# Fitting a minibinder to the loops of a deaminase

The surface this binder covers on 2-iminobutanoate/2-iminopropanoate deaminase, an enzyme from Actinomycetes, is made of loops. They are rich in proline and mix nonpolar side chains with a few lysines and glutamates. The 72-residue minibinder meets them with two helices and adjoining loops.

Target sequence: MTEKTALTPATHTTPPAKFSHGVKKGNILQVAGQVGFLSAVEGEAPKPAGPTLREQTLQTFANVKAVLEEGGATWDDVMMMRVYLTDVDHFAEMNEIYNAYFEEQGLKQPPAARTTVYVGLPKGLLIEIDALAVLG

Starting binder: GIYDMSDDIELYVDEDLLSPEGLEQFKKDYELYLREREENPDEEEQEEITDYYIAYFLIMYPGAVRFYEKRR

Computed backbone of the complex, before any changes:
Amino acid sequence: MTEKTALTPATHTTPPAKFSHGVKKGNILQVAGQVGFLSAVEGEAPKPAGPTLREQTLQTFANVKAVLEEGGATWDDVMMMRVYLTDVDHFAEMNEIYNAYFEEQGLKQPPAARTTVYVGLPKGLLIEIDALAVLG
Amino acid sequence: GIYDMSDDIELYVDEDLLSPEGLEQFKKDYELYLREREENPDEEEQEEITDYYIAYFLIMYPGAVRFYEKRR
Repeated sequence: MTEKTALTPATHTTPPAKFSHGVKKGNILQVAGQVGFLSAVEGEAPKPAGPTLREQTLQTFANVKAVLEEGGATWDDVMMMRVYLTDVDHFAEMNEIYNAYFEEQGLKQPPAARTTVYVGLPKGLLIEIDALAVLG
Repeated sequence: GIYDMSDDIELYVDEDLLSPEGLEQFKKDYELYLREREENPDEEEQEEITDYYIAYFLIMYPGAVRFYEKRR
């Protein structure tokens, strides 16, 4: 029986409620939805990366990447990206940021499958992203 | 438990949905919130701090927190 491991990178606080930032079982790794919060700093207030879609999207990528790396995965291992936006008018800008980011990351495998949907998020949050990776 | 966020907003925490460690972390987060408001007395800054912490609590404490308006 393959054990399930919770993933808590140094850049993330341990979740105070009953969820994990990511879980890994065997070669399957799921990253829970990430938003654009800056990395945790001991004894300091949590802070957003910024109010703009660009600031939040890039920080959300960094937070997803940190969870992937905690589990030994890379962007090349990602099978599925789910993108949650609060405004349909944000898609074009999000897509430009997404394409530029992954070009810069230098993928050696095909890009992940992707779904984008439109949802409500807490006030001030524009984007949330989760990811499924398969290693090996 | 019931916690004041501002003159207009009250926070309810369902402590049964948190582990002892989670409740301890909530109290630390709430103390940081109060300190940040105290250190930033400007009304616009306090509203920005309150908005951010509401979002933070909703994301990090899903299902365990609710916010209520104090006046109607």

At the start, helix 2 of the binder lies across target V35, F37, P122 and L125, and also reaches the target loops around P16 and P46. Helix 1 touches target P16 and G43.

All structures and outcomes here are model predictions rather than experimental results. Each mutant is made from, and compared with, the best design so far, called the incumbent.

## 1. A64V

A64V, in the binder loop after helix 2, is computed to be favorable. Alanine has no steady contact with the target, whereas valine grazes target A17. Meanwhile, binder L18 loses its packing against that same residue. The larger side chain may help cover the edge of the interface, though so light a contact hardly explains the gain. This mutant becomes the incumbent.

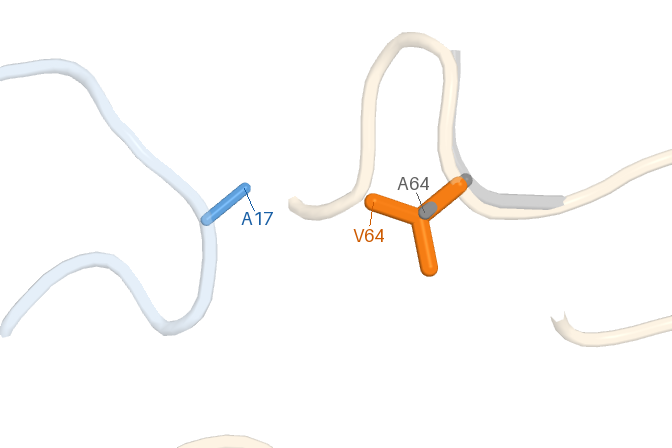
A64V beside target A17, with the old side chain in gray, the new one in orange and the target in blue. These views use one predicted model apiece and draw its polar contacts as dashes; the text goes by what most predictions agree on, which may be fewer bonds.

## 2. I59M

In helix 2, I59M is computed to be strongly unfavorable. Isoleucine nestles among target V35, F37, P122 and L125. Methionine keeps the others but loses V35, and a new contact between binder Y52 and target P46 does not compensate. Both side chains are nonpolar, so the patch probably prefers a compact, branched shape to a long, flexible one. I59 stays.

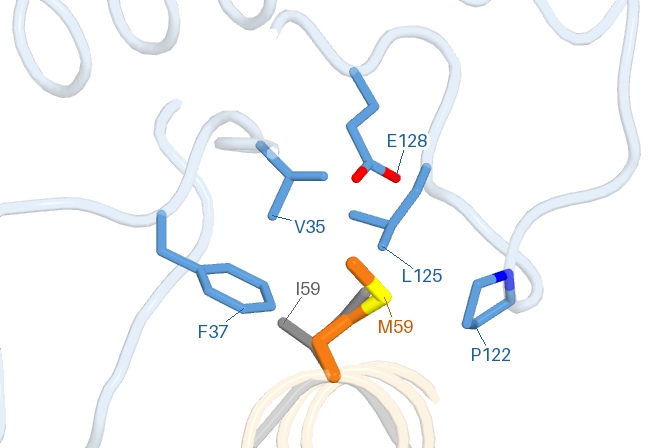
I59M with target V35, F37, P122, L125 and E128.

## 3. Y52N

The helix 2 change Y52N is computed to be favorable. In the incumbent, tyrosine rests against target P48, while asparagine contacts both K47 and P48. Elsewhere, binder E36 gains contact with target A45, and binder M60 with target T13 and P15. The smaller, polar side chain may let the binder settle more closely against the loops. N52 is carried forward with V64.

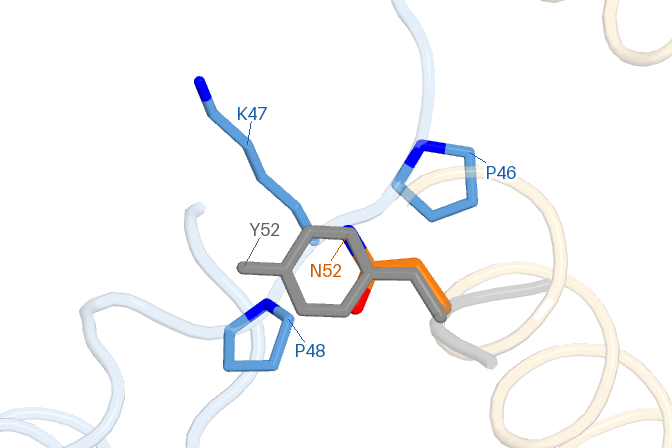
Y52N with target P46, K47 and P48.

## 4. I59A

Shortening a helix 2 side chain with I59A is computed to be highly unfavorable. Alanine gives up isoleucine's contacts with target V35, F37, P122 and L125, and only brushes F19. Binder A55 picks up target P122, while binder N52 loses target P48. A methyl group is probably too small to cover this nonpolar patch. The incumbent stands.

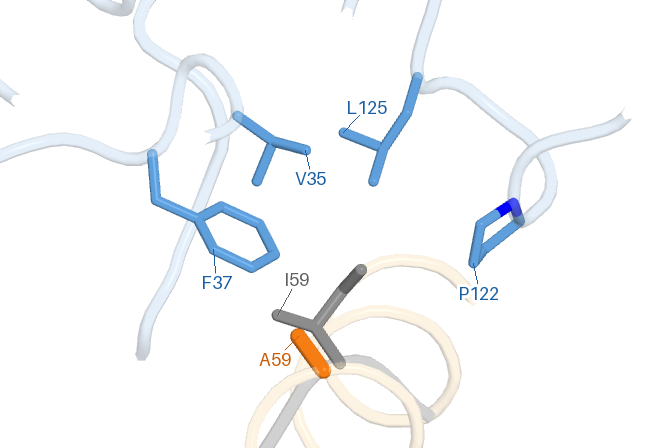
I59A with target V35, F37, P122 and L125.

## 5. Y53F

Y53F removes a hydroxyl from helix 2 and is computed to be favorable. Either ring lies against target A45 and P46. Binder L32 gains contact with target A45, and binder N52 loses target P48. The ring's partners are unchanged, so the cause is uncertain, but a wholly nonpolar ring may suit alanine and proline better. F53 joins N52 and V64 in the incumbent.

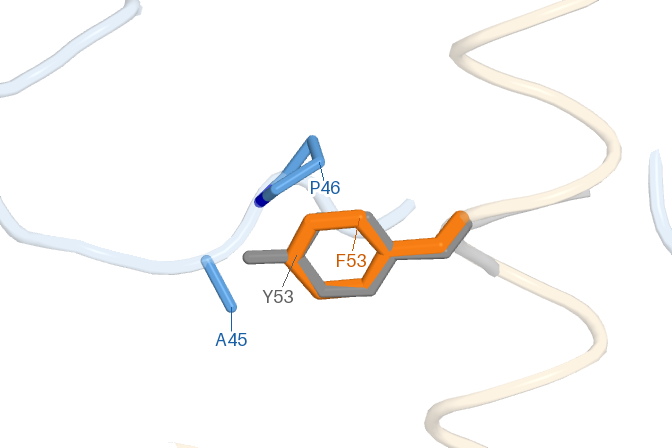
Y53F with target A45 and P46.

## 6. L18P

For L18P, in the loop before helix 1, the computed effect is strongly unfavorable. Leucine lightly touches target P16 and A17, and proline grazes only P16. Binder L32 also loses target A45, and binder M60 loses target T13. Proline restricts the backbone and removes much of leucine's reach, either of which could alter how the helices sit. The change is discarded.

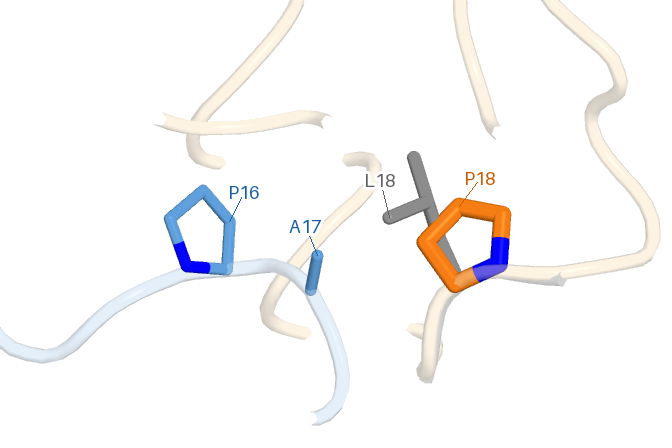
L18P with target P16 and A17.

## 7. I59E

Placing a charge in helix 2 with I59E is computed to be unfavorable. Glutamate retains isoleucine's contacts with target V35, F37 and L125, but loses P122 and comes close to target E128. Repulsion between the like charges, together with the cost of drawing a carboxylate out of water onto a nonpolar surface, is a likely explanation. Isoleucine is retained.

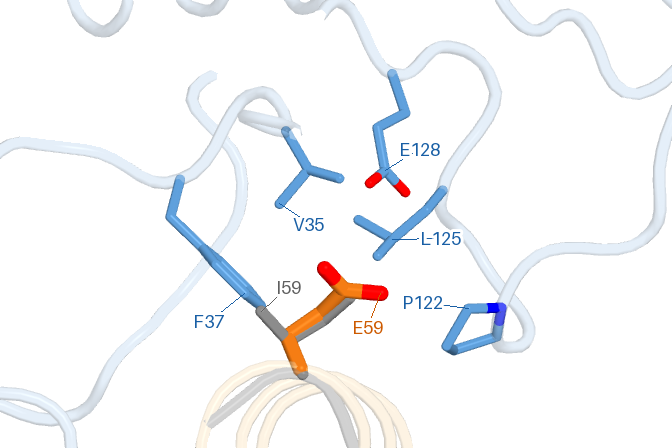
I59E with target V35, F37, P122, L125 and E128.

## 8. R35A

R35A, in helix 1, is computed to be about neutral. Arginine donates a hydrogen bond to the backbone of target G43, while alanine makes no lasting target contact. That bond appears to add little, perhaps because water can replace it and holding a long side chain still has a cost. The incumbent keeps R35.

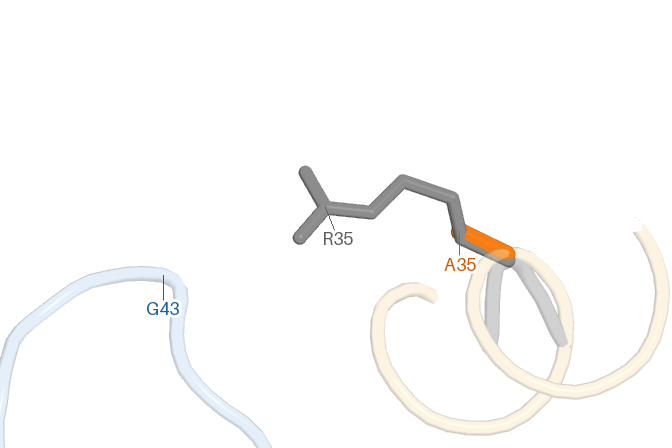
R35A with target G43.

## 9. L32Q

The helix 1 mutant L32Q is computed to be unfavorable. Leucine lies along target G43, E44 and A45. Glutamine trades this packing for a hydrogen bond to the backbone of target E44. Nonpolar coverage of this loop seems to be worth more than the new polar interaction, and L32 remains.

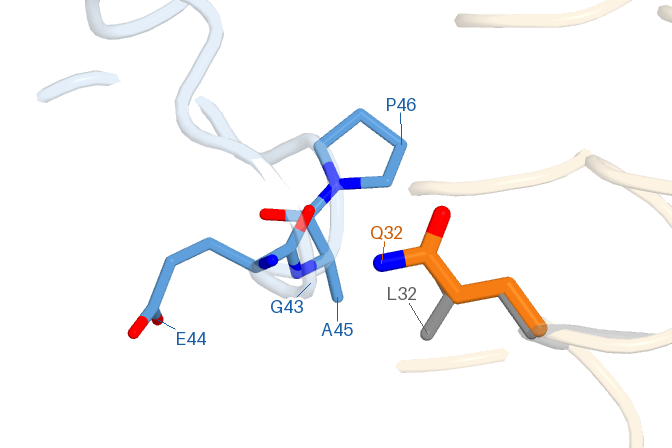
L32Q with target G43, E44, A45 and P46.

## 10. N52H

With N52H in helix 2, the computed outcome is essentially unchanged. Histidine keeps asparagine's contact with target K47 and adds P48, but the salt bridge between binder K28 and target E42 disappears. The gain and loss may offset each other, or both may be minor. The position tolerates another polar residue, though N52 stays in the incumbent.

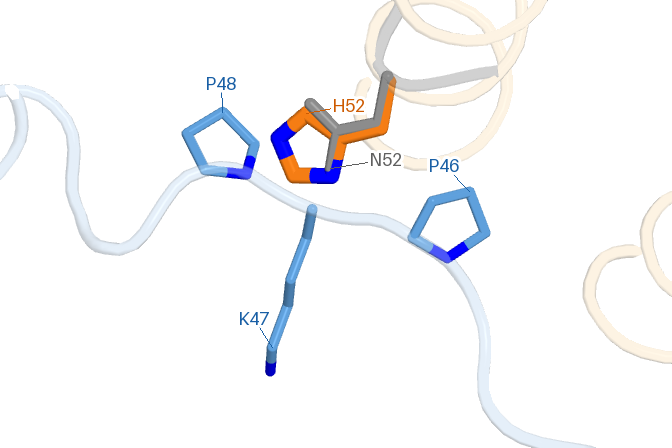
N52H with target P46, K47 and P48.

## 11. A55Y

A55Y adds a large ring to helix 2 and is computed to be strongly unfavorable. Alanine sits against target L125. Tyrosine instead contacts target F37, K123 and G124, and hydrogen bonds to the K123 backbone. Binder D51 loses both its packing and its salt bridge with target K123, and binder K28 loses its bridge to target E42. The ring probably makes room for itself at the expense of existing interactions, so A55 is kept.

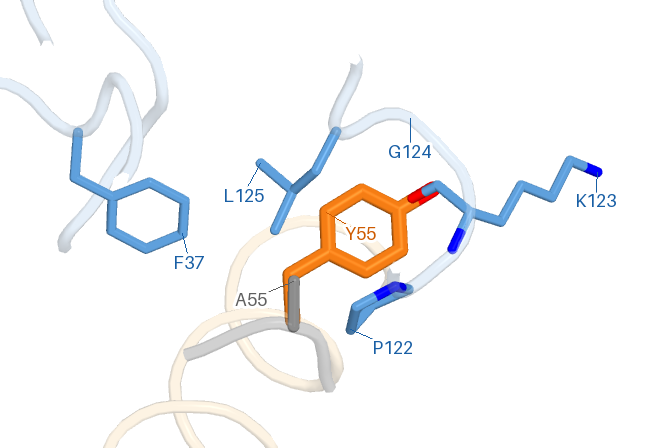
A55Y with target F37, P122, K123, G124 and L125.

## 12. N52L

The change N52L, in helix 2, is computed to be unfavorable. Leucine contacts target P46 and P48 in place of K47. Binder K28 loses its salt bridge to target E42, and binder P62 loses target A17. Histidine loses the same bridge without penalty, so that alone is an unlikely cause. Contact with target K47 may matter more: asparagine and histidine make it, while leucine and the tyrosine that N52 replaces do not. The incumbent is unchanged.

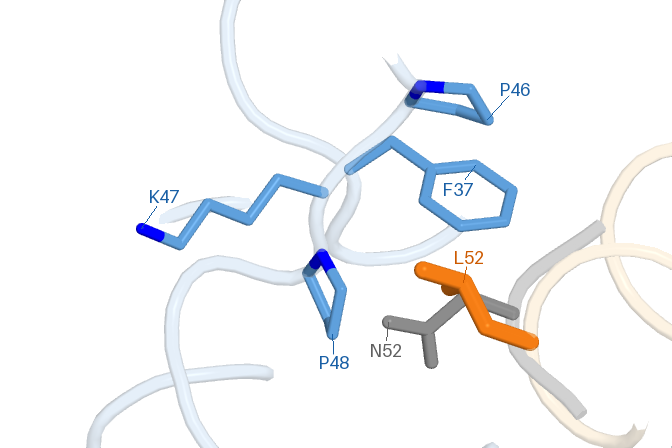
N52L with target F37, P46, K47 and P48.

## 13. L18F

In the loop before helix 1, L18F is computed to be highly unfavorable. Leucine's light contacts with target P16 and A17 shrink to a brush with P16, and binder L32 loses target A45. Proline has similar effects, so backbone restriction cannot be the whole story at this position. Leucine's shape may help organize the binder itself, although the target contacts do not establish this. L18 stays.

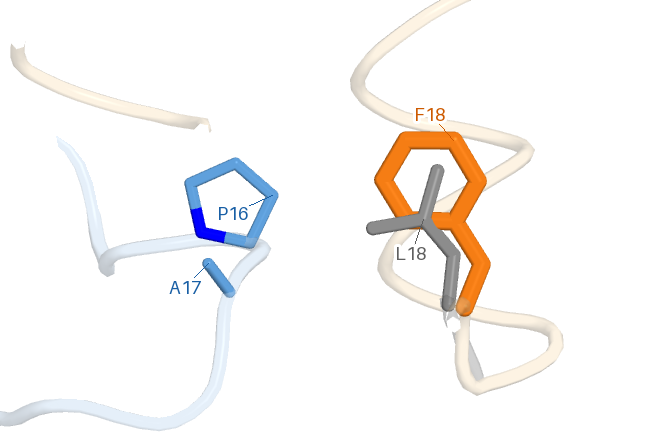
L18F with target P16 and A17.

## 14. L58I

Swapping isomers in helix 2 with L58I is computed to be roughly neutral. Both side chains lean on target P122, and no other contact changes. The location of the branch seems to matter little for this nonpolar contact. The incumbent retains leucine.

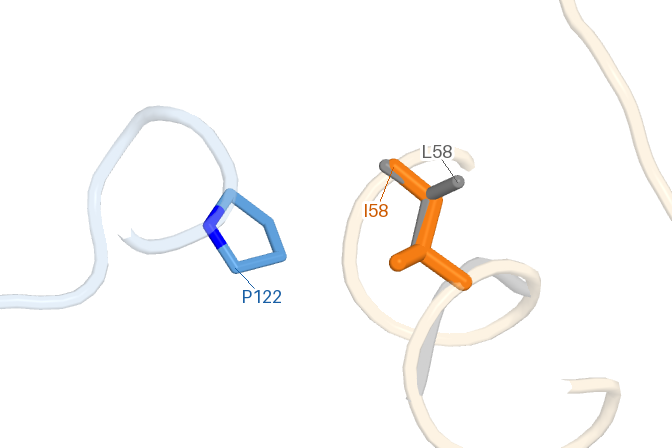
L58I with target P122.

## 15. G22N

G22N, in helix 1, is computed to be unfavorable. Glycine only skims target P16, whereas asparagine packs against it and hydrogen bonds to its backbone. Binder M60, however, loses target T13. The added side chain may shift the fit against this loop, but the local contacts alone do not explain the penalty. G22 is kept.

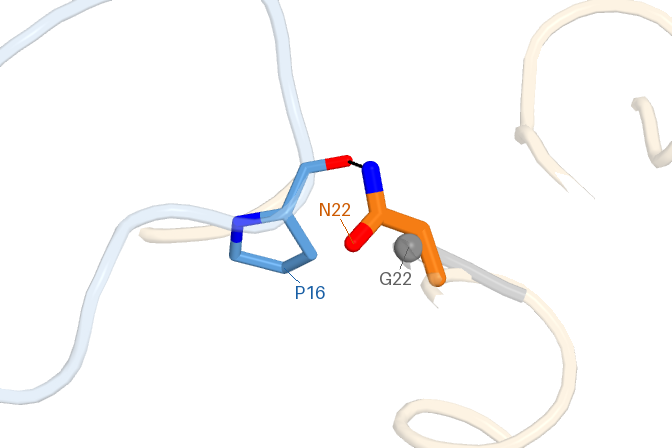
G22N with target P16.

## 16. Q25I

The computed effect of Q25I, in helix 1, is close to neutral. Isoleucine keeps glutamine's contact with target P16 and adds T14. Binder L18 gains packing against target A17 as binder P62 loses it, and binder M60 exchanges target T13 for F19. The contacts appear to be redistributed without net benefit, and the change is not carried forward.

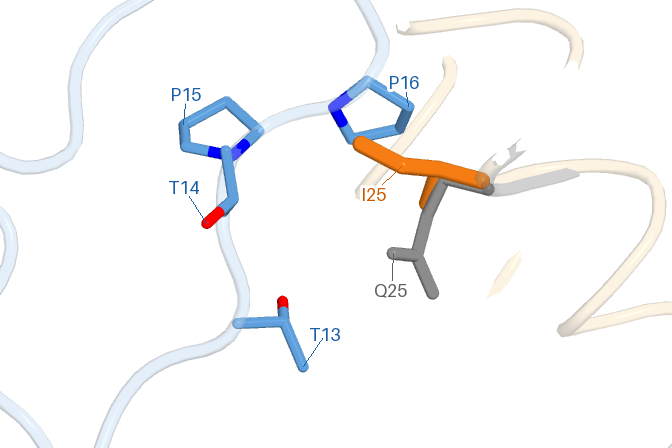
Q25I with target T13, T14, P15 and P16.

## 17. E36D

E36D shortens an acidic side chain in helix 1 and is computed to be about neutral. Glutamate rests against target A45, which aspartate scarcely reaches. Binder Q25 gains target T13 and binder N52 gains target P48, while binder K28 loses its salt bridge to target E42. These shifts may balance out. E36 remains.

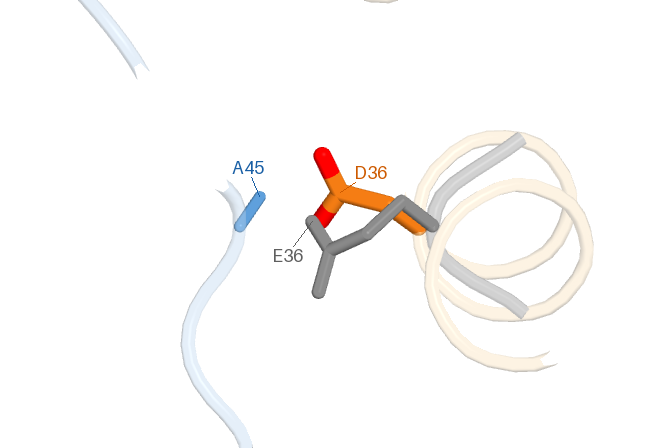
E36D with target A45.

## What this target wants from a binder

The best design is Y52N/Y53F/A64V, and its changes together are computed to be strongly favorable relative to the start.

Final binder: GIYDMSDDIELYVDEDLLSPEGLEQFKKDYELYLREREENPDEEEQEEITDNFIAYFLIMYPGVVRFYEKRR

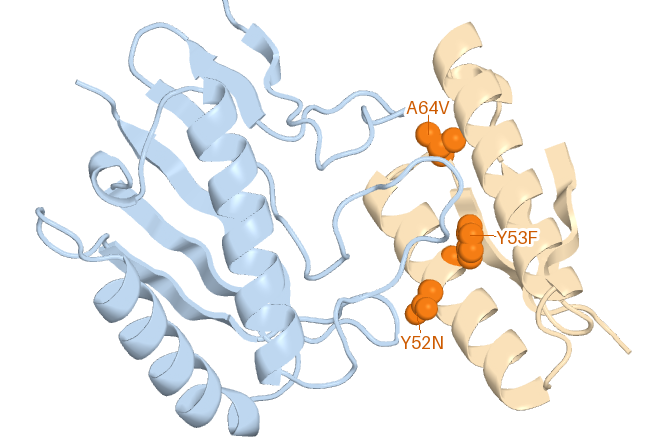
The final complex, with the target in pale blue, the binder in pale orange and the side chains of Y52N/Y53F/A64V as orange spheres.

The predictions favor an interface built around helix 2, with binder I59 on the nonpolar patch of target V35, F37, P122 and L125. Isoleucine is preferred there over a shorter, a more flexible or an acidic side chain. Nearby, binder position 55 does better with a small alanine than a bulky tyrosine, which disrupts the pairing of binder D51 with target K123. Binder position 58 accepts leucine or isoleucine. Binder Y56, M60, Y61 and P62 extend the modelled interface, but like D51 they are untested.

Along the target loop from G43 to P48, the predictions favor nonpolar leucine at binder position 32, phenylalanine at 53, and a polar asparagine or histidine at 52 that touches target K47. Near target P16 and A17, they favor valine at binder position 64, glycine at 22 and leucine at 18, where proline and phenylalanine are costly despite the light contact. Binder positions 25, 35 and 36 each tolerate the change tried.

Overall, the predictions favor preserving close nonpolar fit over adding hydrogen bonds. L32Q, A55Y and G22N each make a new bond to the target backbone, yet each loses existing packing and is computed to be unfavorable.